Q: The target is the SpoOB alpha-helical domain-containing protein from Desulfitobacterium.

Target sequence: MPDKSSLERTLLAEQLDHYRLQRHDFLNHWQVIMGYLQLGKADRALLYMQEGVKGLEVEQQIGQIPQDIVVASLLGLVIALRKEGLWVDVQLESSLKKEEFWQGFWQKEYGEALFGYTKECLAAILKSHRGLEDPVIEIDLCSTESFGCRIALFDDERVIWEQSLCL

Starting minibinder: SLPEMDEEIARQLIGIVRYMIELVRSGKAPAETLKKLLKPMESVVNEVAAQGPHTDEFYELLAEFRAAAAELKSLN

Structure prediction before any mutation:
Amino acid sequence: MPDKSSLERTLLAEQLDHYRLQRHDFLNHWQVIMGYLQLGKADRALLYMQEGVKGLEVEQQIGQIPQDIVVASLLGLVIALRKEGLWVDVQLESSLKKEEFWQGFWQKEYGEALFGYTKECLAAILKSHRGLEDPVIEIDLCSTESFGCRIALFDDERVIWEQSLCL
Amino acid sequence: SLPEMDEEIARQLIGIVRYMIELVRSGKAPAETLKKLLKPMESVVNEVAAQGPHTDEFYELLAEFRAAAAELKSLN
């Protein structure tokens, strides 16, 4: 029988691992930037930074959601996908950034449903992305009456796989 | 540890900004390109700083970074 404190412990452990990976990634990225500058390739340094900044924008968007379990679950997915070299985009409807939406909507049982959904999507994407030329993950978050999440794997604008959750 | 990593990130960014200042002053890179690099560097430093509290060493490094960033912004 799963314990509710078990989910919270799992998410906390994943969040601590994400912070460490994020810091480590920052250190590596700055070493690359400095290397390009030392080679006299400032334009390459800027291009590299611009691609990295796009990735950080995804975490910043997700972090604006005022429900900790949603943030932790989605960040866990994003970071796991990036460890596999996959590009991730996020579309976040502005109503989801407001505490009033979550205070009137959120039920504790939704956390396990969302976490399970992110793990199912990760497993399916990891099976489906190999051999693709330009795989991109899109995560769409909306609030049409209730919280909705769509996660899709694209290859050059073609949908290879997708799954939605509606809470 | 996260505090040591935060201090190391700050030291790296100070070094990069000071090197960028040298590149501009020596005519080896255009100031406008390097100022574009500075904006995301400032965003990272500000984000790390907001996750406080930090060590006294980190706050000294933060002040040093901001001084170097201001110097770079003043160059043409």
């Amino acid at each position: 029988m799963p314990d509710k404190s078990s989910l919270e412990r799992t998410l906390l452990a994943e969040q601590l691992d994400h912070y460490r990976l994020q810091r480590h990634d920052f250190l590596n990225h700055w070493q690359v930037i400095m290397g390009y500058l030392q080679l006299g390739k400032a334009d390459r340094a800027l291009l590299y930074m611009q691609e990295g900044v796009k990735g950080l924008e995804v975490e910043q968007q997700i972090g604006q959601i005022p429900q900790d379990i949603v943030v932790a679950s989605l960040l866990g997915l994003v970071i796991a996908l990036r460890k596999e070299g996959l590009w991730v985009d996020v579309q976040l409807e502005s109503s989801l950034k407001k505490e009033e939406f979550w205070q009137g909507f959120w039920q504790k049982e939704y956390g396990e449903a969302l976490f399970g959904y992110t793990k199912e999507c990760l497993a399916a994407i990891l099976k489906s992305h190999r051999g693709l030329e330009d795989p991109v993950i899109e995560i769409d978050l909306c609030s049409t009456e209730s919280f909705g999440c769509r996660i899709a794997l694209f290859d050059d604008e073609r949908v290879i796989w997708e799954q939605s959750l509606c809470l | 540890s996260l505090p040591e990593m935060d201090e190391e990130i700050a030291r790296q960014l100070i070094g990069i900004v000071r090197y960028m200042i040298e590149l501009v002053r020596s005519g080896k890179a255009p100031a406008e390109t390097l100022k574009k690099l500075l904006k995301p560097m400032e965003s990272v430093v500000n984000e790390v700083a907001a996750q406080g509290p930090h060590t006294d060493e980190f706050y000294e490094l933060l002040a040093e970074f901001r001084a170097a960033a201001a110097e770079l912004k003043s160059l043409n």

A: All structures and binding effects discussed here are computational predictions rather than measurements.

Q: How does the first trial, Q12M/L23F in the binder, turn out?

A: It gives a poorer predicted binder, so the starting design stays. Originally, binder Q12 touches target L27 and hydrogen-bonds to its backbone, while binder L23 rests against target L37. The mutant cannot be placed reliably on the target, so its contacts offer no explanation.

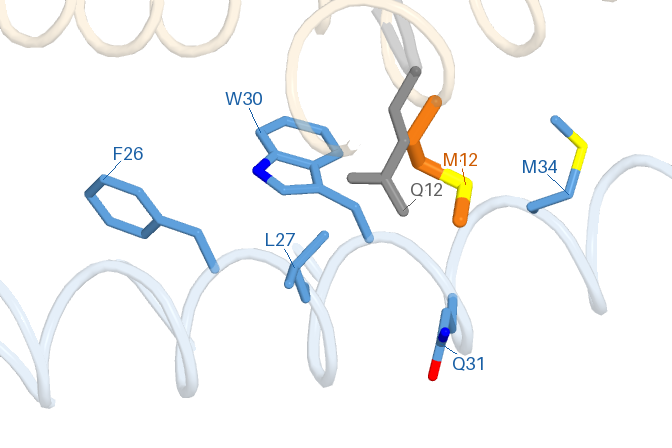
Q12M near target F26, L27, W30, Q31 and M34, with the old side chain gray, the new one orange and target residues blue. Each close-up shows one of several predicted models, with close polar atoms joined by dashes; the description keeps to bonds found in a majority of the models.

Q: What about E47H, in the binder's second helix?

A: This is a far better predicted binder and becomes the best design so far. The glutamate only grazes target Q22 and Q60, whereas histidine hydrogen-bonds to Q22 and lies against L56, E59 and Q60. Removing a negative charge near target E59 may also help. Elsewhere, binder I16 and Q51 gain contacts, while binder Q12 and L23 lose some.

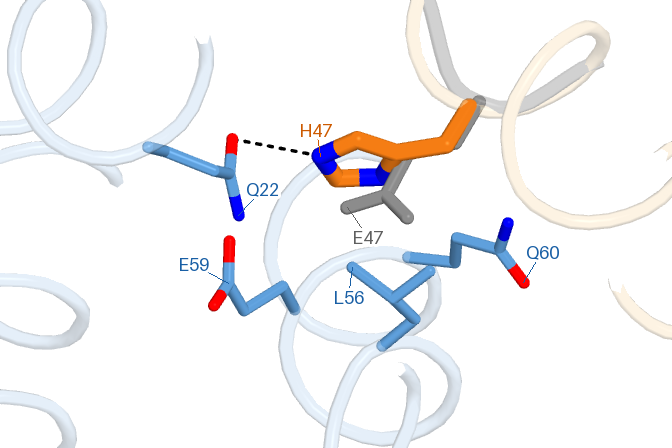
E47H with target Q22, L56, E59 and Q60, the old binder overlaid on the new pose.

Q: With H47 in place, what does D6N/L23Y do?

A: It makes a far poorer predicted binder and is dropped. Binder D6's salt bridge to target R23 becomes a hydrogen bond, and the tyrosine only skims target L37 and G40. The lost charge pairing could matter, but the two mutations' effects cannot be separated.

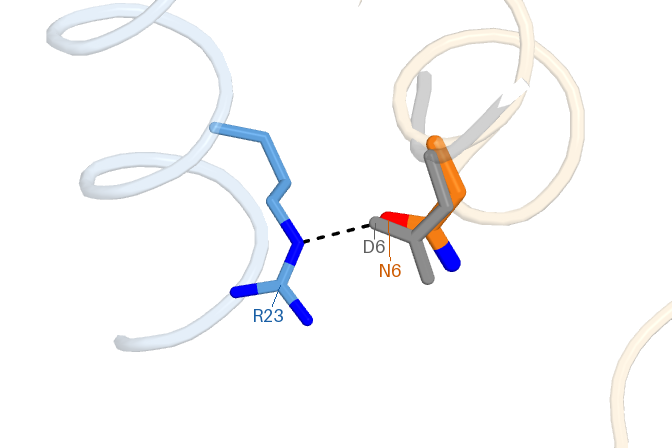
D6N beside target R23.

Q: And P40N/S43Q?

A: The result is a better predicted binder, and both mutations carry forward. Asparagine keeps proline's contacts with target M49 and V53, while glutamine reaches V53 from a position where serine hardly meets the target. Binder T33 also gains a hydrogen bond to target D43. Removing a proline may steady the second helix, though neither mutation is tested alone.

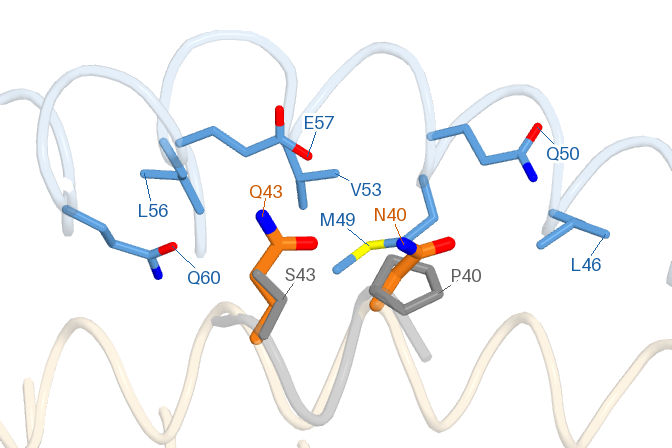
P40N/S43Q with target L46, M49, Q50, V53, L56, E57 and Q60.

Q: How does D6Y/K36Q compare with that design?

A: It is a poorer predicted binder. Glutamine touches target L46 just as lysine does, but tyrosine gives up the salt bridge to target R23 and finds no lasting partner. Nearby binder L2, M5 and I9 lose contacts too, which may outweigh gains along the second helix.

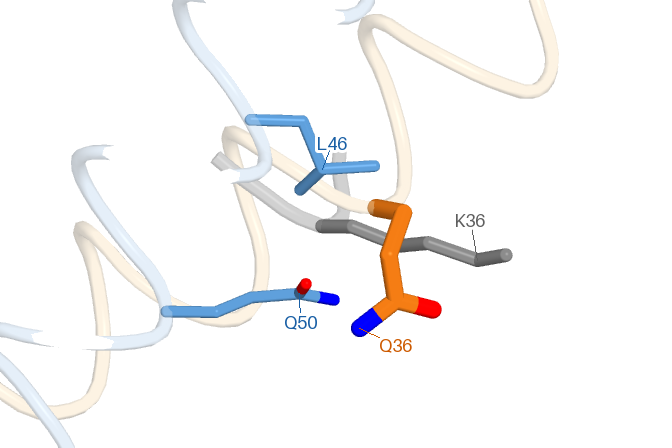
K36Q beside target L46 and Q50.

Q: What happens with L2I/V48I?

A: Predicted binding is about the same, so neither mutation is kept. Both positions lose contact with target R23, but binder I2 still meets target Y19 and R20, and binder I48 still meets target F26. These similar hydrophobic side chains appear to be adequate substitutes.

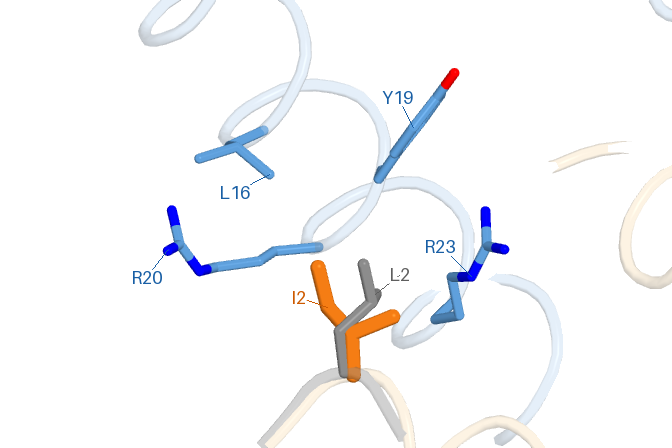
L2I among target L16, Y19, R20 and R23.

Q: And two serines, L2S/N40S?

A: This is a comparable predicted binder, leaving the best design so far unchanged. Binder S40 retains the contacts with target M49 and V53. Binder S2 only brushes target Y19, where leucine covers Y19, R20 and R23. A new hydrogen bond from binder D6 to target Y19 may compensate.

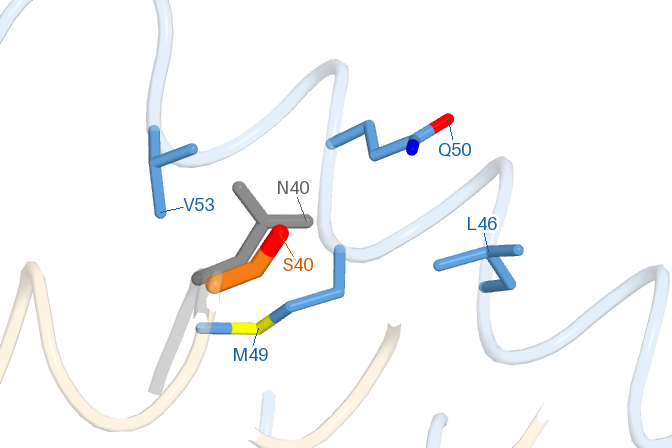
N40S with target L46, M49, Q50 and V53.

Q: What comes of adding charges with N40D/Q43K?

A: The design is neither a better nor a poorer predicted binder and is set aside. Aspartate still lies against target M49 and V53, while lysine trades glutamine's contact with target V53 for a salt bridge to E57. The exchange may be roughly even.

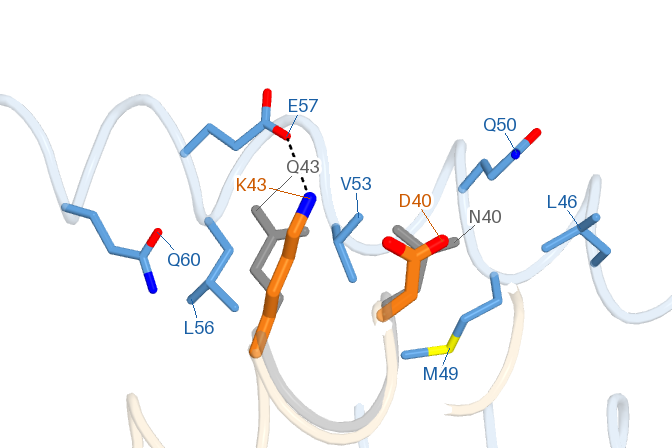
N40D/Q43K with target L46, M49, Q50, V53, L56, E57 and Q60.

Q: How does L37P fare?

A: It yields a far poorer predicted binder. The binder's leucine sits against a hydrophobic patch of target L37, A45, L46 and M49, of which proline reaches only M49. Binder M20 and L23 also lose hold of target L37. Proline probably both underfills the patch and distorts the second helix.

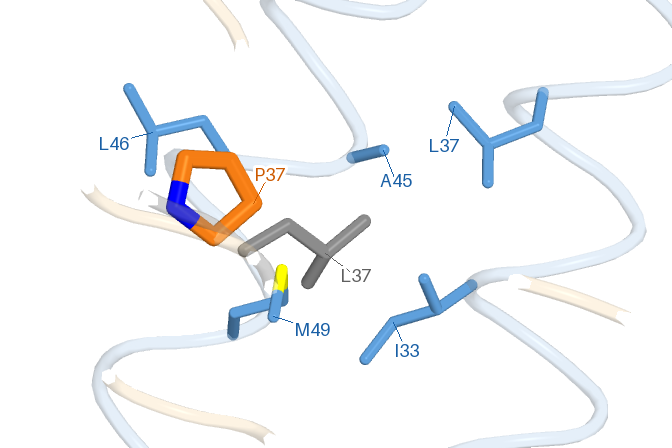
L37P facing target I33, L37, A45, L46 and M49.

Q: What about I9P/V48I?

A: A poorer predicted binder results. Binder I9 packs against target R23, F26, L27 and W30; proline keeps the packing with F26 and L27 and adds a backbone hydrogen bond to W30. Binder L2 and M5 lose contacts, and position 48 again loses target R23. Since V48I is tolerated alongside L2I, proline in the first helix is the likelier cause.

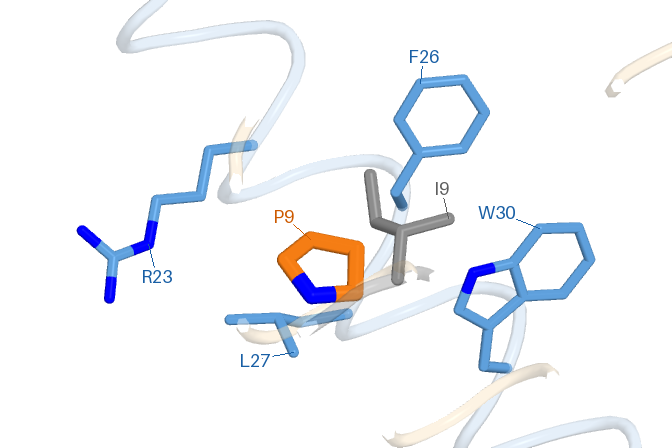
I9P with target R23, F26, L27 and W30.

Q: And the L37Y/Q51A trial?

A: That variant is a far poorer predicted binder. It replaces the leucine on the target's hydrophobic patch and a loop glutamine that touches target Y19 and hydrogen-bonds to R23. Tyrosine might be too bulky for the patch, but with no trustworthy model of the complex, the cause remains open.

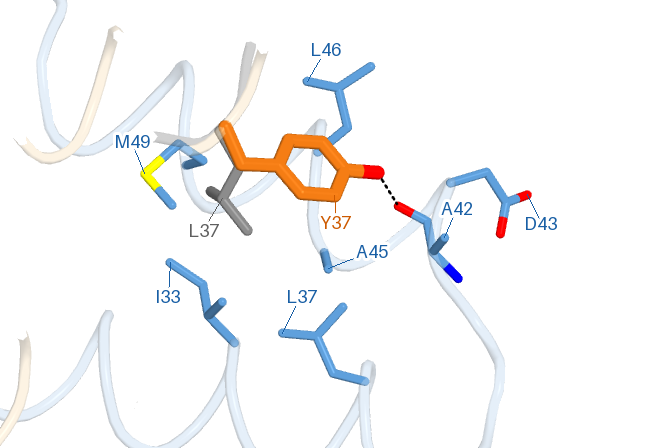
L37Y with target I33, L37, A42, D43, A45, L46 and M49.

Q: What does L23S do alone?

A: It leaves predicted binding essentially unchanged and is not adopted. Leucine touches target L37, whereas serine makes no consistent contact, so that interaction seems dispensable.

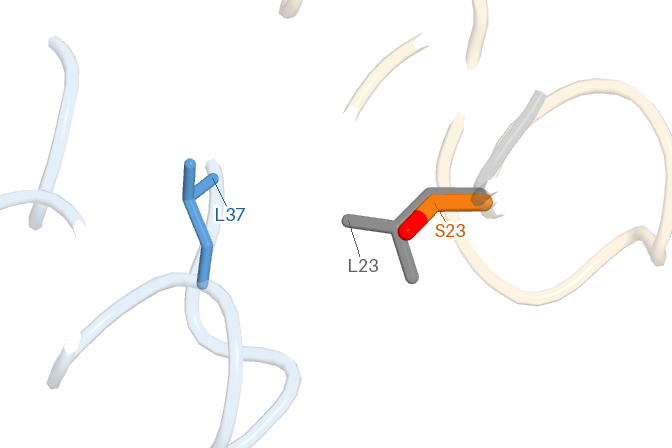
L23S near target L37.

Q: How about I9E/Q43Y?

A: This pair makes a poorer predicted binder. Glutamate retains only target L27 from isoleucine's contacts with R23, F26, L27 and W30. Tyrosine keeps target V53, adds E57 and hydrogen-bonds to Q60. Those gains plausibly fail to offset placing a charge against a largely hydrophobic surface.

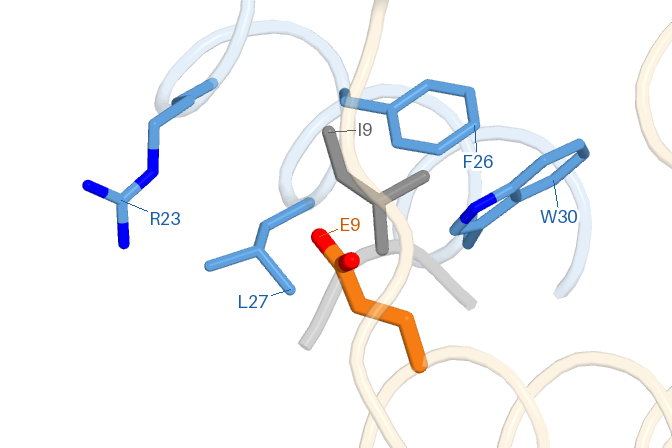
I9E facing target R23, F26, L27 and W30.

Q: What is the effect of L2A?

A: It gives a similar predicted binder, and leucine stays. Alanine holds on to target Y19 but loses R20 and R23, while binder D6 gains a hydrogen bond to target Y19. Together with the isoleucine and serine variants, this suggests that binder position 2 is permissive.

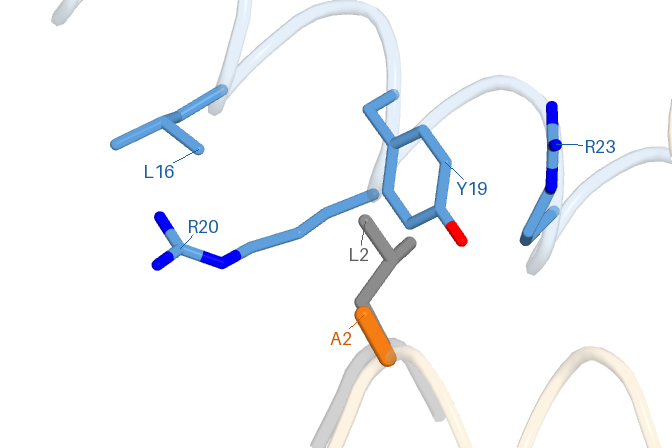
L2A among target L16, Y19, R20 and R23.

Q: And E8D/L13G?

A: This is a better predicted binder and becomes the best design so far. Both residues shrink, largely withdrawing from target L27 and W30, respectively. Meanwhile, binder I9 gains a backbone hydrogen bond to target W30, binder I16 reaches target I33, and binder N40 reaches target Q50. Glycine may give the tryptophan room to settle against the first helix, but neither mutation can be credited alone.

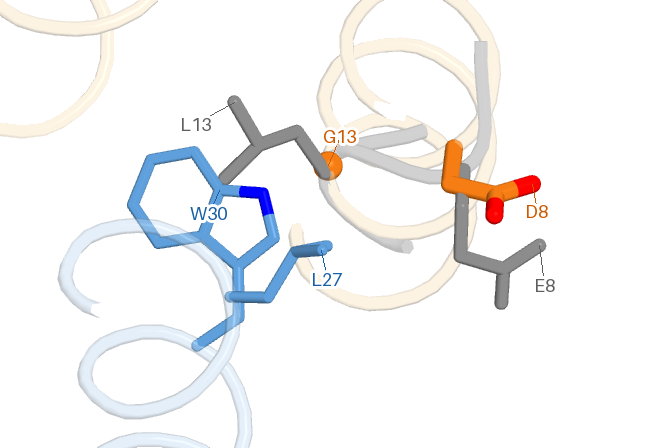
E8D/L13G beside target L27 and W30.

Q: Building on that, what does N40E/Q51S do?

A: Predicted binding holds about level, so the pair is not retained. Glutamate meets target M49, Q50 and V53 as asparagine does. Serine loses glutamine's contact with target Y19 but preserves the hydrogen bond to R23, which may be enough.

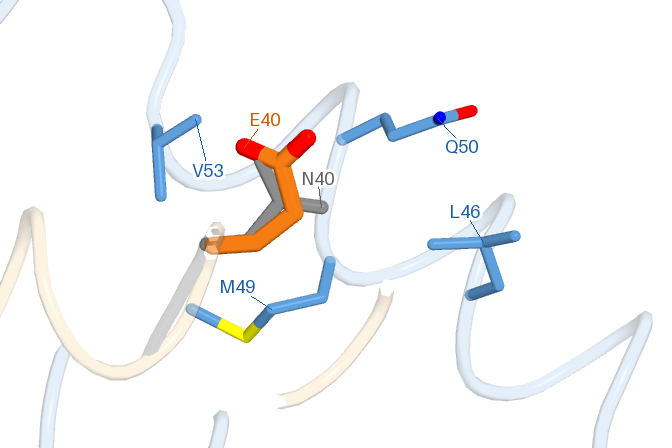
N40E with target L46, M49, Q50 and V53.

Q: How does the binder respond to I16M/Y19W?

A: It is about as good a predicted binder as before, and neither mutation carries forward. Methionine covers target W30, I33 and M34 like isoleucine, and tryptophan covers target M34, L37 and Q38 like tyrosine. Similar chemistry against the same partners probably explains the tie.

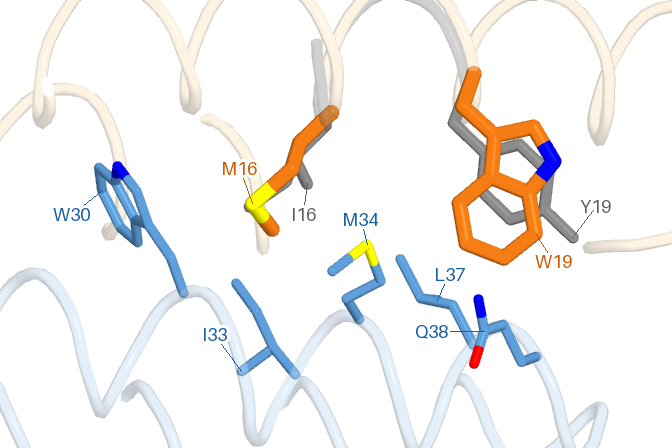
I16M/Y19W against target W30, I33, M34, L37 and Q38.

Q: What about V48I/Q51S?

A: The outcome is an equivalent predicted binder, which is not kept. Isoleucine retains target F26 but loses R23, while serine loses target Y19 but still hydrogen-bonds to R23. The lost contacts appear to matter little.

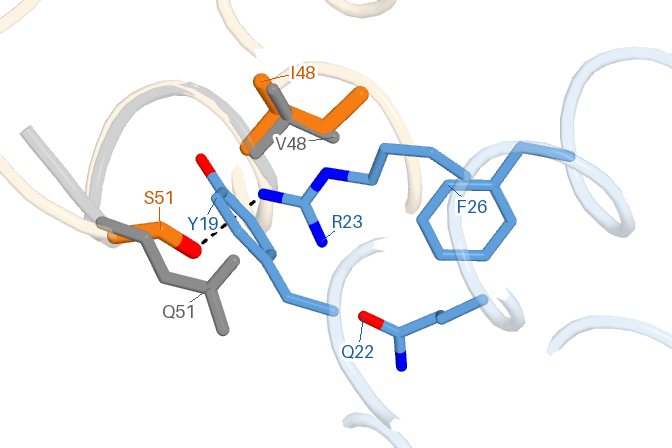
V48I/Q51S with target Y19, Q22, R23 and F26.

Q: Which design is best overall?

A: The one carrying E8D/L13G/P40N/S43Q/E47H, a far better predicted binder than the start, with a confidently modelled interface.

Its sequence: SLPEMDEDIARQGIGIVRYMIELVRSGKAPAETLKKLLKNMEQVVNHVAAQGPHTDEFYELLAEFRAAAAELKSLN

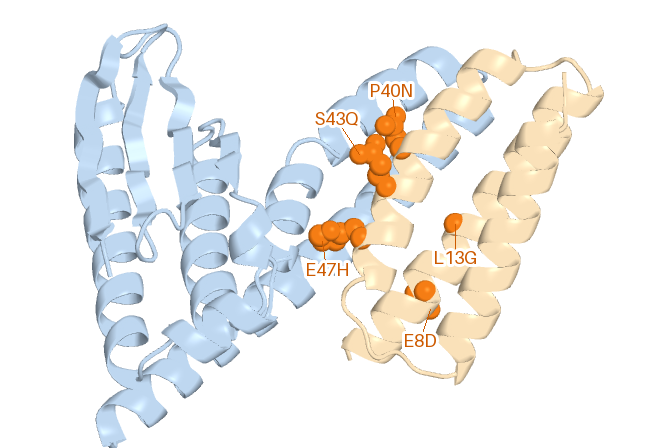
The final complex, with the target pale blue, the binder pale orange and side chains that differ from the start as orange spheres.

Q: What does this target want from a binder?

A: The predictions favor two helices covering its hydrophobic surface. Binder I9 and V44 meet target F26 and W30, binder I16 and Y19 meet target M34, and binder L37 fills the patch around target A45, L46 and M49. These positions appear to suit hydrophobic side chains, with an aromatic at 19. Glycine at binder position 13, beside target W30, is favored together with aspartate at binder position 8.

Among polar contacts, the clearest preference is for binder H47, hydrogen-bonding to target Q22. The predictions also favor binder N40 with Q43, and seem to favor an acid at 6 and a hydrogen-bonding side chain at 51, both facing target R23. Binder positions 2, 40 and 48 accept alternatives.

They disfavor proline at binder position 37. On the less certain evidence of paired mutations, they also argue against tyrosine at 37, proline or glutamate at 9, aromatics at 23 and losing the charge at 6.